Researcher: How does a binder grip a site made mostly of loops, where acidic side chains sit beside hydrophobic ones? That is the problem posed by our target, a bacterial MIP18 family-like domain-containing protein.

The target sequence is: MTDASPHMEGAPLIAPSSTDHPLHDTVIEACRTVFDPEIPVNIFDLGLVYTIEINDQSEVRVIMTLTAPGCPVAGEMPGWVAEAVEALPGVKHVDVELTWEPPWGMDMMSDEARLELGFM

The starting design, a helical minibinder of 92 residues, is: SPRRRRLQQRAILFLLWFRQVLSEFVSEFEEELHELVVKLVKEGGDRSDYERMRRLLERVREEYRRSGKYRFEERFDQMERVLDEIFRIVDQ

In silico complex, binder last:
Amino acid sequence: MTDASPHMEGAPLIAPSSTDHPLHDTVIEACRTVFDPEIPVNIFDLGLVYTIEINDQSEVRVIMTLTAPGCPVAGEMPGWVAEAVEALPGVKHVDVELTWEPPWGMDMMSDEARLELGFM
Amino acid sequence: SPRRRRLQQRAILFLLWFRQVLSEFVSEFEEELHELVVKLVKEGGDRSDYERMRRLLERVREEYRRSGKYRFEERFDQMERVLDEIFRIVDQ
């Protein structure tokens, strides 16, 4: 099973692994502009973004998942994320990878997302 | 509108639970579920759309029981209660 990152109240249960690069928060905000095509919540608050790594050359790697592997639009979302991050000033390159480990679950959503959807 | 928002919230909850169930067997129903939820969430639906949602649930539950699996019977009950709530809202 995955090693859990520290969790803050109101944040997704699996937080991205890197926080030190000056572009880190900007990349998170770009992910917040990308919405699941079925669930009207951005993918960061849904807990779909597992890892953000940014090196000293401002090259970004995003590891993400989907709410289900069988989703008909599954192949398009990584491209949407790449477009949003690539558009950021200072980003030199972005690579977005899908993973199925760990499988996504509703417990990965932020408290704000669960409240917005009426689950709390 | 509060009524439309509540229906949307109930449909999304149903979708997420349904996908949990479908991860256990062949996902031949995923396209039908996706189409229905997109219509209900983005365009709004009418009573016939929610009746279609109930029929889909019944088909999947029957196939699940034929598989010999029983792990999700409680989840199916919860999904039926969400549908009942939806129909109460629709019927005023």

Modeller: It has to cover nonpolar surface without stranding charged groups away from water or a partner. All structures and outcomes here are computed predictions, and none comes from an assay. Each round edits the working design, meaning the best binder so far, and is compared with it.

Researcher: The first round makes L13→F and R19→Y in helix 1, and H34→R in helix 2. L13 rests on target F119. R19 forms a salt bridge with target E38, hydrogen-bonds to T67 and touches A68, while H34 hydrogen-bonds to the same E38. How is the variant classified?

Modeller: As strongly affinity-reducing in the prediction, with no reliable placement on the target. Losing the salt bridge may contribute, but the three edits cannot be separated. The starting design stays.

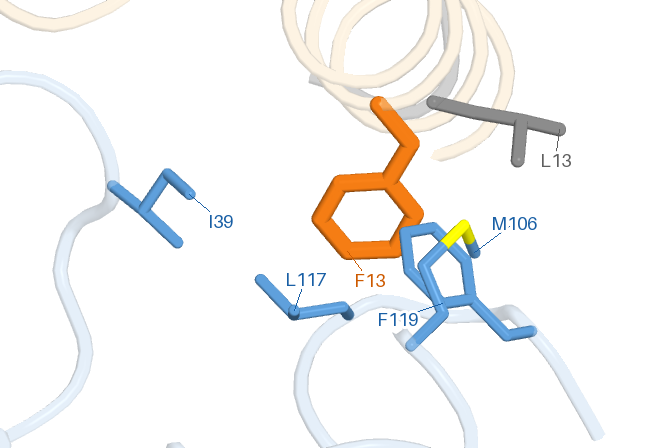
L13→F overlaid on the earlier pose, with the old side chain gray, the new one orange, and target I39, M106, L117 and F119 blue. In every panel, a dashed line is a polar contact in that particular model; the discussion ignores those that don't recur across predictions.

Researcher: Next come Q8→S, R10→K and L16→F in helix 1. Q8 has no steady partner, R10 hydrogen-bonds to the backbone of target G118, and L16 nestles among target I39, W104, M106 and F119. Is association less stable?

Modeller: Yes, it is predicted to be less stable, and the bound arrangement is uncertain. Phenylalanine may crowd that hydrophobic patch, or lysine may miss arginine's backbone bond.

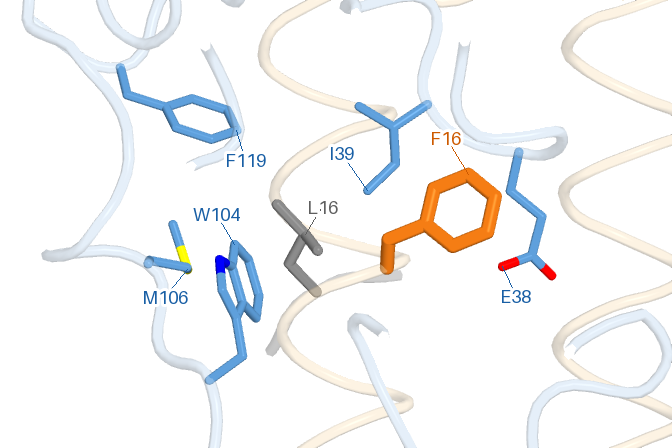
L16→F overlaid on the earlier pose, near target I39, W104, M106 and F119.

Researcher: Are R5→M, L16→P and H34→Y an upgrade? R5, in helix 1, grazes target E116, L16 occupies the hydrophobic patch, and H34 bonds to target E38.

Modeller: No, a large predicted downgrade, without a trustworthy pose. Proline lacks the backbone hydrogen a helix needs, making it a plausible but unisolated cause.

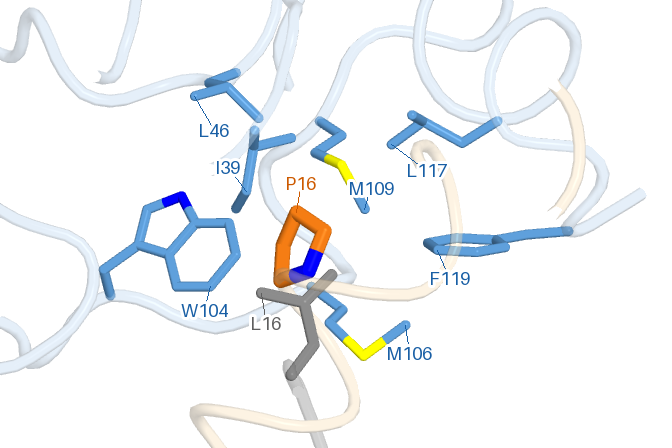
L16→P overlaid on the earlier pose, near target I39, W104 and M106.

Researcher: How would you label Q8→W with Q9→E? Q8 lacks a lasting contact, while Q9 hydrogen-bonds to the backbone of target E116 and leans on L117.

Modeller: A predicted loss, with no dependable contacts to inspect. Glutamate cannot donate a hydrogen bond as glutamine does and might be repelled by target E116, though the tryptophan could also matter.

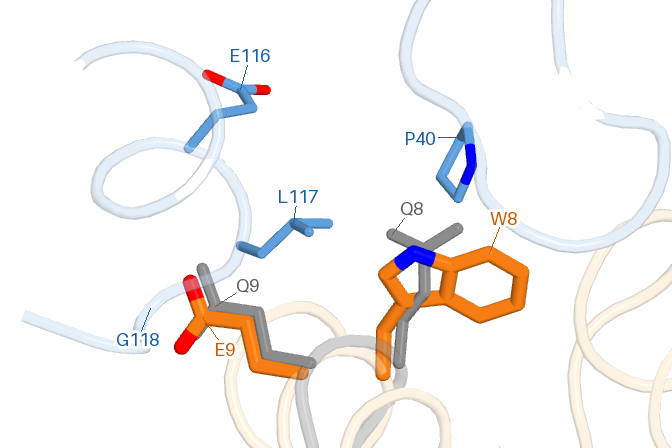
Q9→E and Q8→W overlaid on the earlier pose, near target P40, E116 and L117.

Researcher: Would R19→H with V41→I leave binding unaffected? R19 engages target E38, T67 and A68, and V41, in helix 2, brushes target E38 and P40.

Modeller: No, binding is predicted to rise, and this becomes the working design. H19 hydrogen-bonds to target E38 and T67 and lies against T67 and A68, while I41 only grazes E38. Binder V38 now packs against target E38, and binder H34 stops doing so but keeps its hydrogen bond. The fit around that glutamate may improve, through either edit.

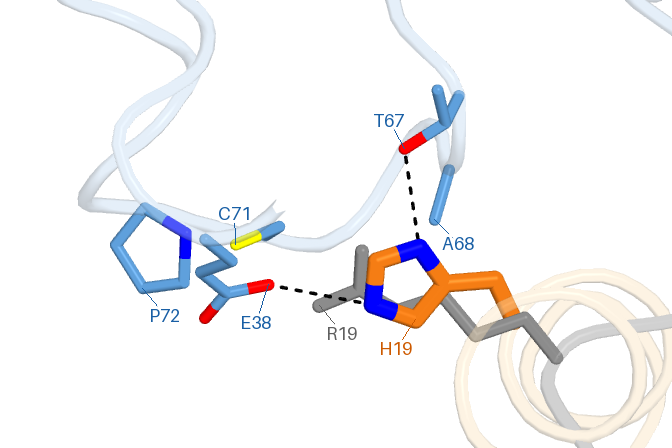
R19→H beside target E38, T67 and A68.

Researcher: L13 now touches target M106 and F119. How is L13→M classified?

Modeller: As affinity-reducing in the model. M13 keeps target F119 but loses M106, which suggests that branched leucine fills this space better than flexible methionine.

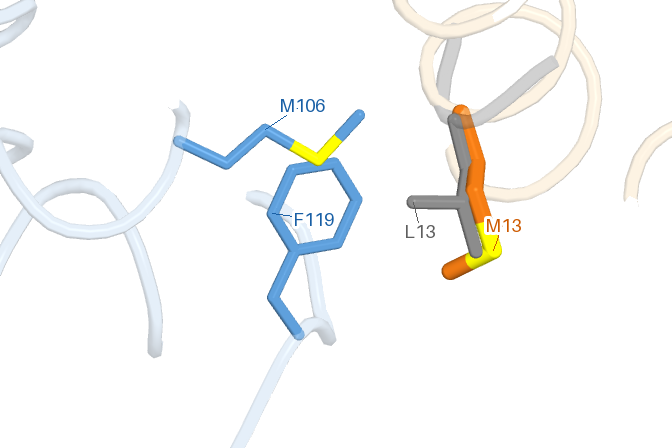
L13→M beside target M106 and F119.

Researcher: Do Q9→M, I12→M and I41→W destabilize association? Q9 rests on target L117, I12 in helix 1 covers target P40 and L117, and I41 skims target E38.

Modeller: Yes, predicted stability falls sharply, and no clear pose emerges. All the new side chains are hydrophobic, so shape probably matters as well as oiliness.

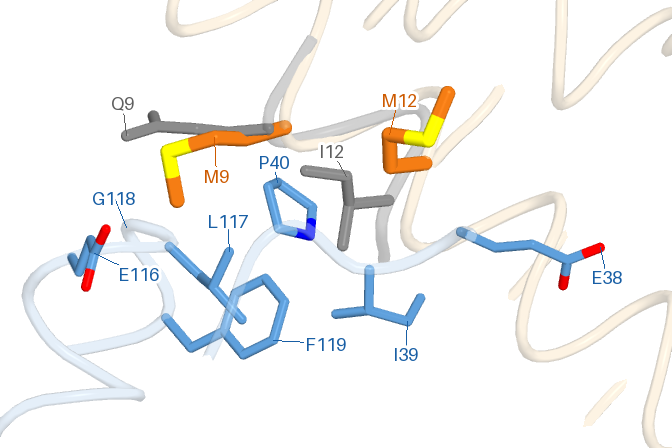
Q9→M and I12→M overlaid on the earlier pose, near target I39, P40 and L117.

Researcher: Is Q9→V alone an upgrade at the contact with target L117?

Modeller: No, a large predicted downgrade, with the placement unresolved. Valine branches next to the backbone, suits helices less well and has no amide, any of which could hurt here.

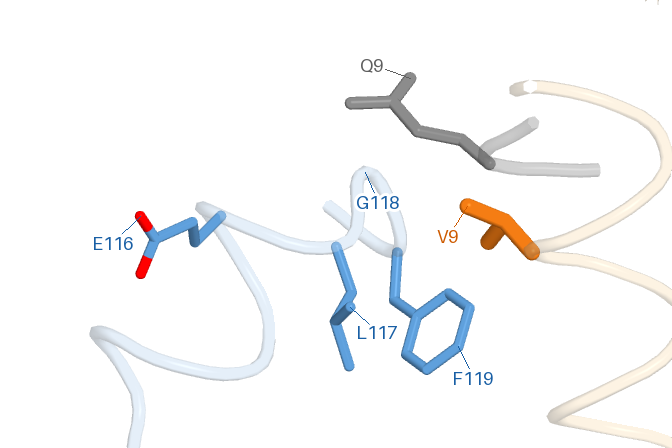
Q9→V beside target E116, L117 and G118.

Researcher: What label goes on Q9→I with V38→N? Q9 touches target L117, and binder V38, in helix 2, lies against target E38.

Modeller: A large predicted loss, with no credible complex. Isoleucine may share valine's drawbacks at position 9, but this pair cannot apportion the blame.

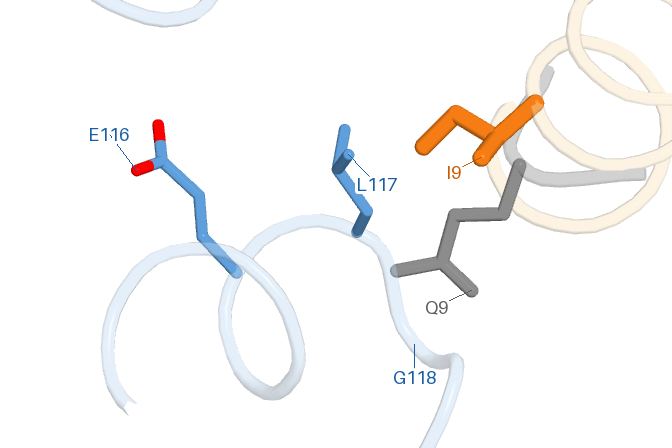
Q9→I overlaid on the earlier pose, near target E116, L117 and G118.

Researcher: Would V38→N by itself, changing that contact with target E38, leave binding unaffected?

Modeller: No, predicted binding drops steeply, and the pose is uncertain. Glutamate has a nonpolar stem beneath its charge, and valine probably covers it better than polar asparagine.

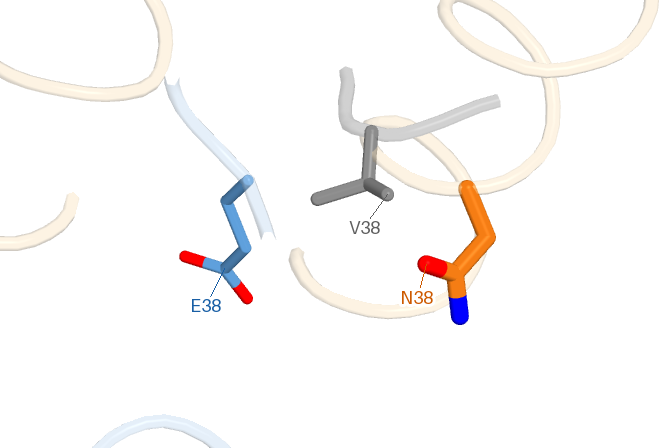
Binder V38→N overlaid on the earlier pose, near target E38.

Researcher: Classify L13→V with H34→L. L13 spans target M106 and F119, and H34 hydrogen-bonds to target E38.

Modeller: Strongly affinity-reducing, by prediction, with no reliable geometry. Valine has less reach, and leucine's side chain cannot hydrogen-bond, so either could be responsible.

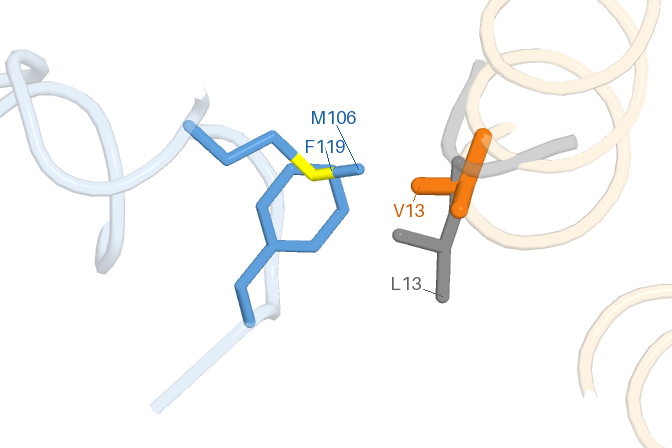
L13→V overlaid on the earlier pose, near target M106 and F119.

Researcher: In the working design, R5 hydrogen-bonds to the backbone of target E116, and I41 brushes target E38. Do R5→H and I41→H make association less stable?

Modeller: Yes, much less stable in the model, which offers no convincing pose. Histidine may be too short at position 5 or too polar at 41.

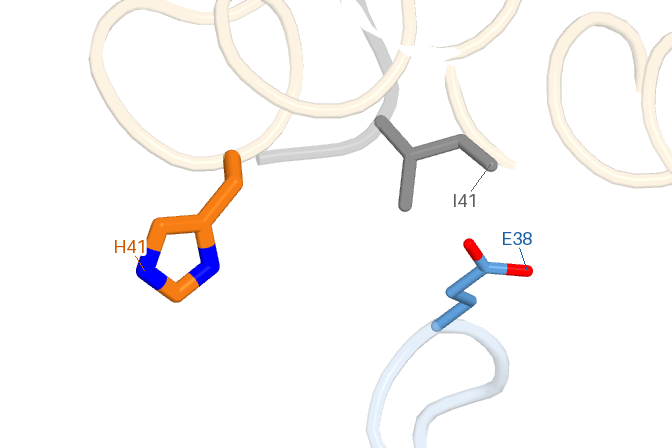
I41→H overlaid on the earlier pose, near target E38.

Researcher: Are R10→L, L13→I and L16→F an upgrade? R10 bonds to the backbone of target G118, L13 touches target M106 and F119, and L16 meets both of those plus I39, W104 and M109.

Modeller: No, a severe predicted downgrade, with the placement in doubt. Both variants containing F16 fare poorly, which fits crowding, but neither isolates it, and both also replace R10.

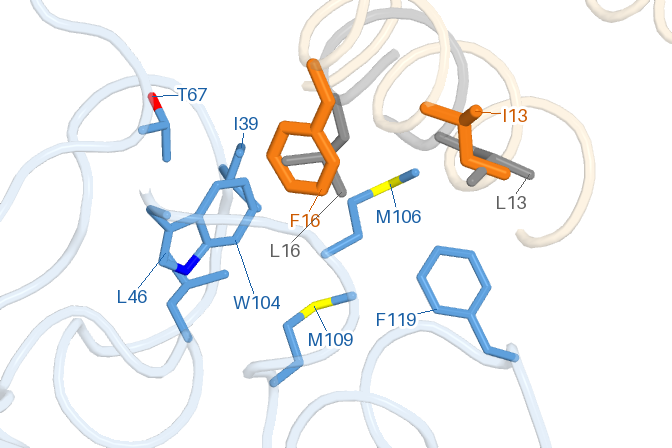
L16→F and L13→I beside target I39, W104, M106, M109 and F119.

Researcher: K42, in helix 2, only just reaches target P37. Is K42→E a gain, a loss or neutral?

Modeller: A large predicted loss, without a well-defined complex. So faint a contact does not explain it. The reversed charge may be repelled by target D36 and E38, which flank that proline.

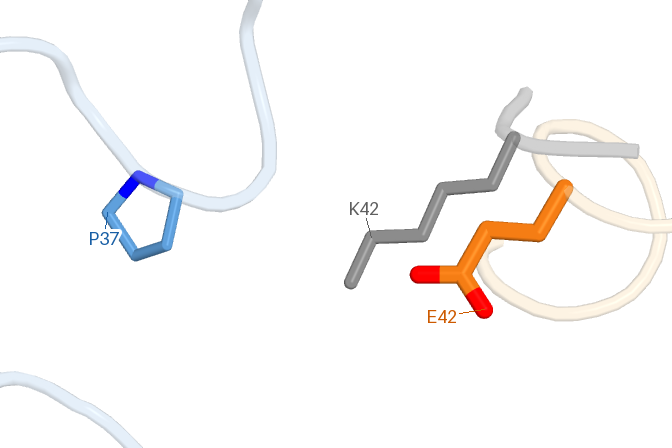
K42→E beside target P37.

Researcher: Would R10→I with H34→N leave binding unaffected? The old residues hydrogen-bond to the target's G118 backbone and E38, respectively.

Modeller: No, binding is expected to fall a long way, and no pose is dependable. Isoleucine cannot replace arginine's side-chain bond, and asparagine may fall short of target E38.

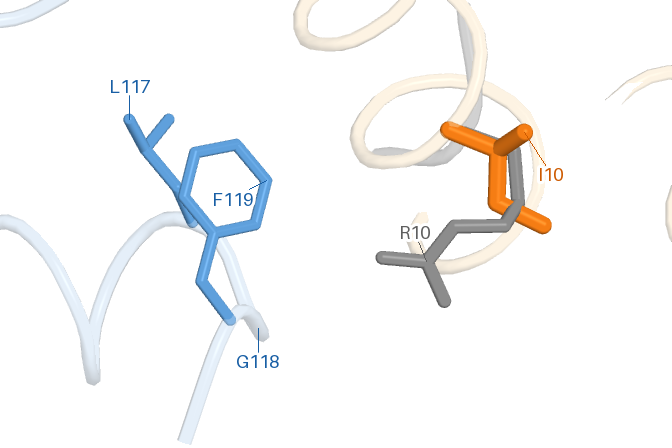
R10→I overlaid on the earlier pose, near target L117, G118 and F119.

Researcher: How is H19→R with D84→R classified? H19 contacts target E38, T67 and A68, while D84, in helix 4, has no steady target partner.

Modeller: As affinity-enhancing in the prediction, so both edits join I41 in the working design. The restored R19 forms salt bridges with target D36 and E38 and hydrogen-bonds to T67, which binder L16 now touches too. R84 makes no lasting contact. Better charge pairing may help, as may a more positive binder facing an acidic target, but neither edit is isolated.

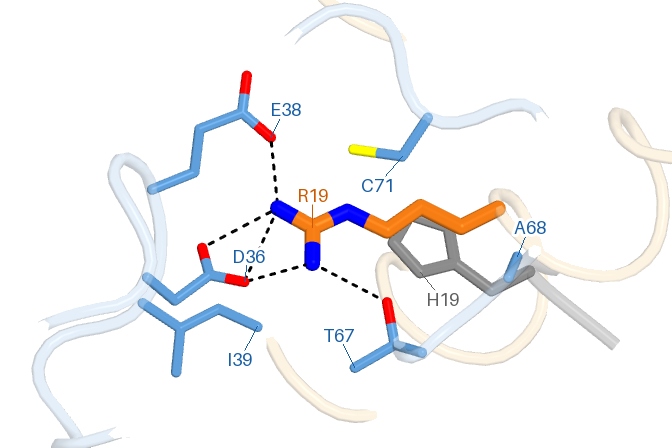
H19→R beside target D36, E38 and T67.

Researcher: I12 lies against target I39, P40 and L117. Does I12→E destabilize association?

Modeller: Yes, greatly, according to the prediction, and no clear bound arrangement remains. The likely cost is taking a charge out of water and placing it among nonpolar side chains.

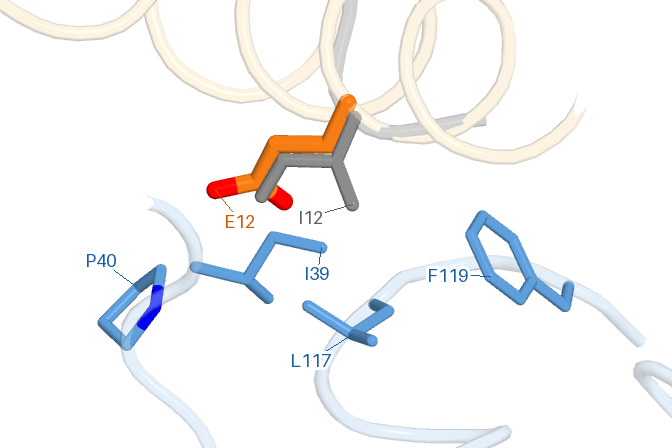
I12→E overlaid on the earlier pose, near target I39, P40 and L117.

Researcher: V82, in helix 4, makes no consistent target contact. Is V82→A an upgrade?

Modeller: Yes, a predicted upgrade, and it is carried forward. A82 has no steady contact either. Binder K42 gains a hydrogen bond to the backbone of target P37 and packing against E38, while binder L16 loses target F119 and binder S23 loses target P69. The helices may settle differently, but the contacts give no direct explanation.

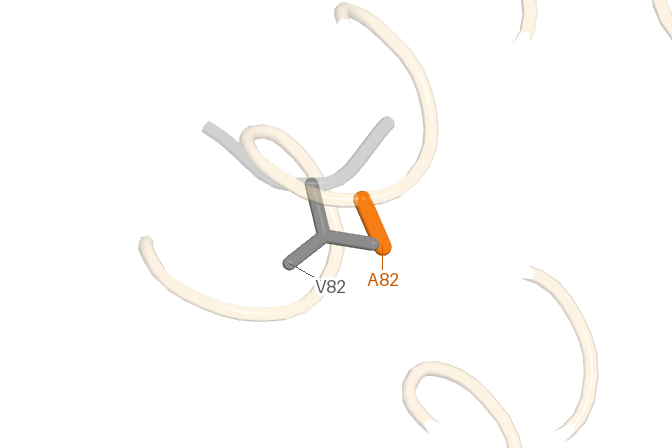
V82→A, with no target residue close enough to be drawn.

Researcher: Label Q9→N, H34→R and S48→R together. Q9 bonds to the backbone of target E116 and touches L117, H34 bonds to target E38, and S48, in helix 3, has no regular target contact.

Modeller: A predicted gain, and all three are kept. N9 preserves glutamine's contacts, R34 forms a salt bridge with target E38, and R48 finds no steady partner. Binder L13 trades target M106 for L117, binder W17 gains target F119, and binder S23 regains target P69. The salt bridge plausibly helps, but H34→R also appears in the first round's poor variant, so it cannot take the credit alone.

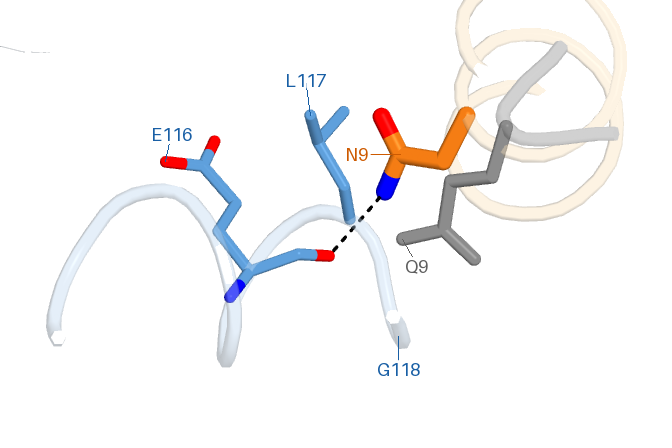
Q9→N beside target E116, L117 and G118.

Researcher: Which design is best overall?

Modeller: This last one, carrying Q9→N, H34→R, V41→I, S48→R, V82→A and D84→R. It is predicted to bind far better than the start, and its interface is modelled with confidence.

Its sequence is: SPRRRRLQNRAILFLLWFRQVLSEFVSEFEEELRELVVKLIKEGGDRRDYERMRRLLERVREEYRRSGKYRFEERFDQMERALREIFRIVDQ

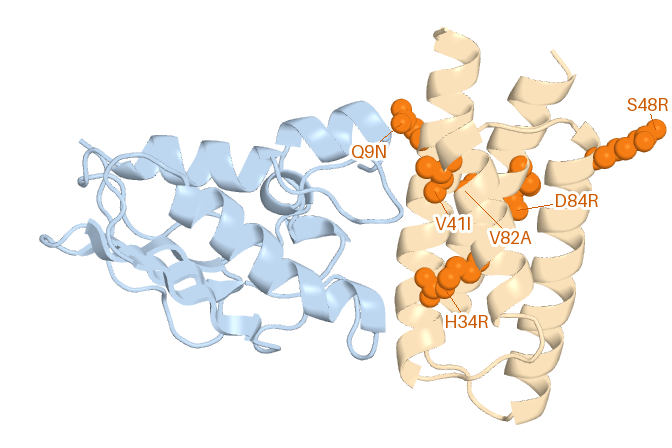
The final complex, with the target pale blue, the binder pale orange, and side chains that differ from the start as orange spheres.

Researcher: What does this target want from a binder?

Modeller: The predictions favor a closely fitted hydrophobic face on helix 1. Binder I12 covers target I39, P40 and L117, binder L13 meets target L117 and F119, and binder L16 sits among target I39, T67, W104 and M106. The binder's L15 and W17 extend that face. Beside it, they favor hydrogen-bond donors toward the target's E116 to G118 stretch: arginines at 5 and 10, and an amide at 9.

Around the target's acidic loop, they favor positive charge backed by nonpolar packing. Binder R19 pairs with target D36 and E38, although histidine also bonds from that position. Binder R34 pairs with target E38, binder V38 and K42 lie against it, and binder I41 rests on target P40.

Single edits argue against glutamate at 12 or 42, asparagine at 38, valine at 9 and methionine at 13. Proline or phenylalanine at 16 also looks unfavorable, though that evidence, like the support for each arginine, comes only from combined edits.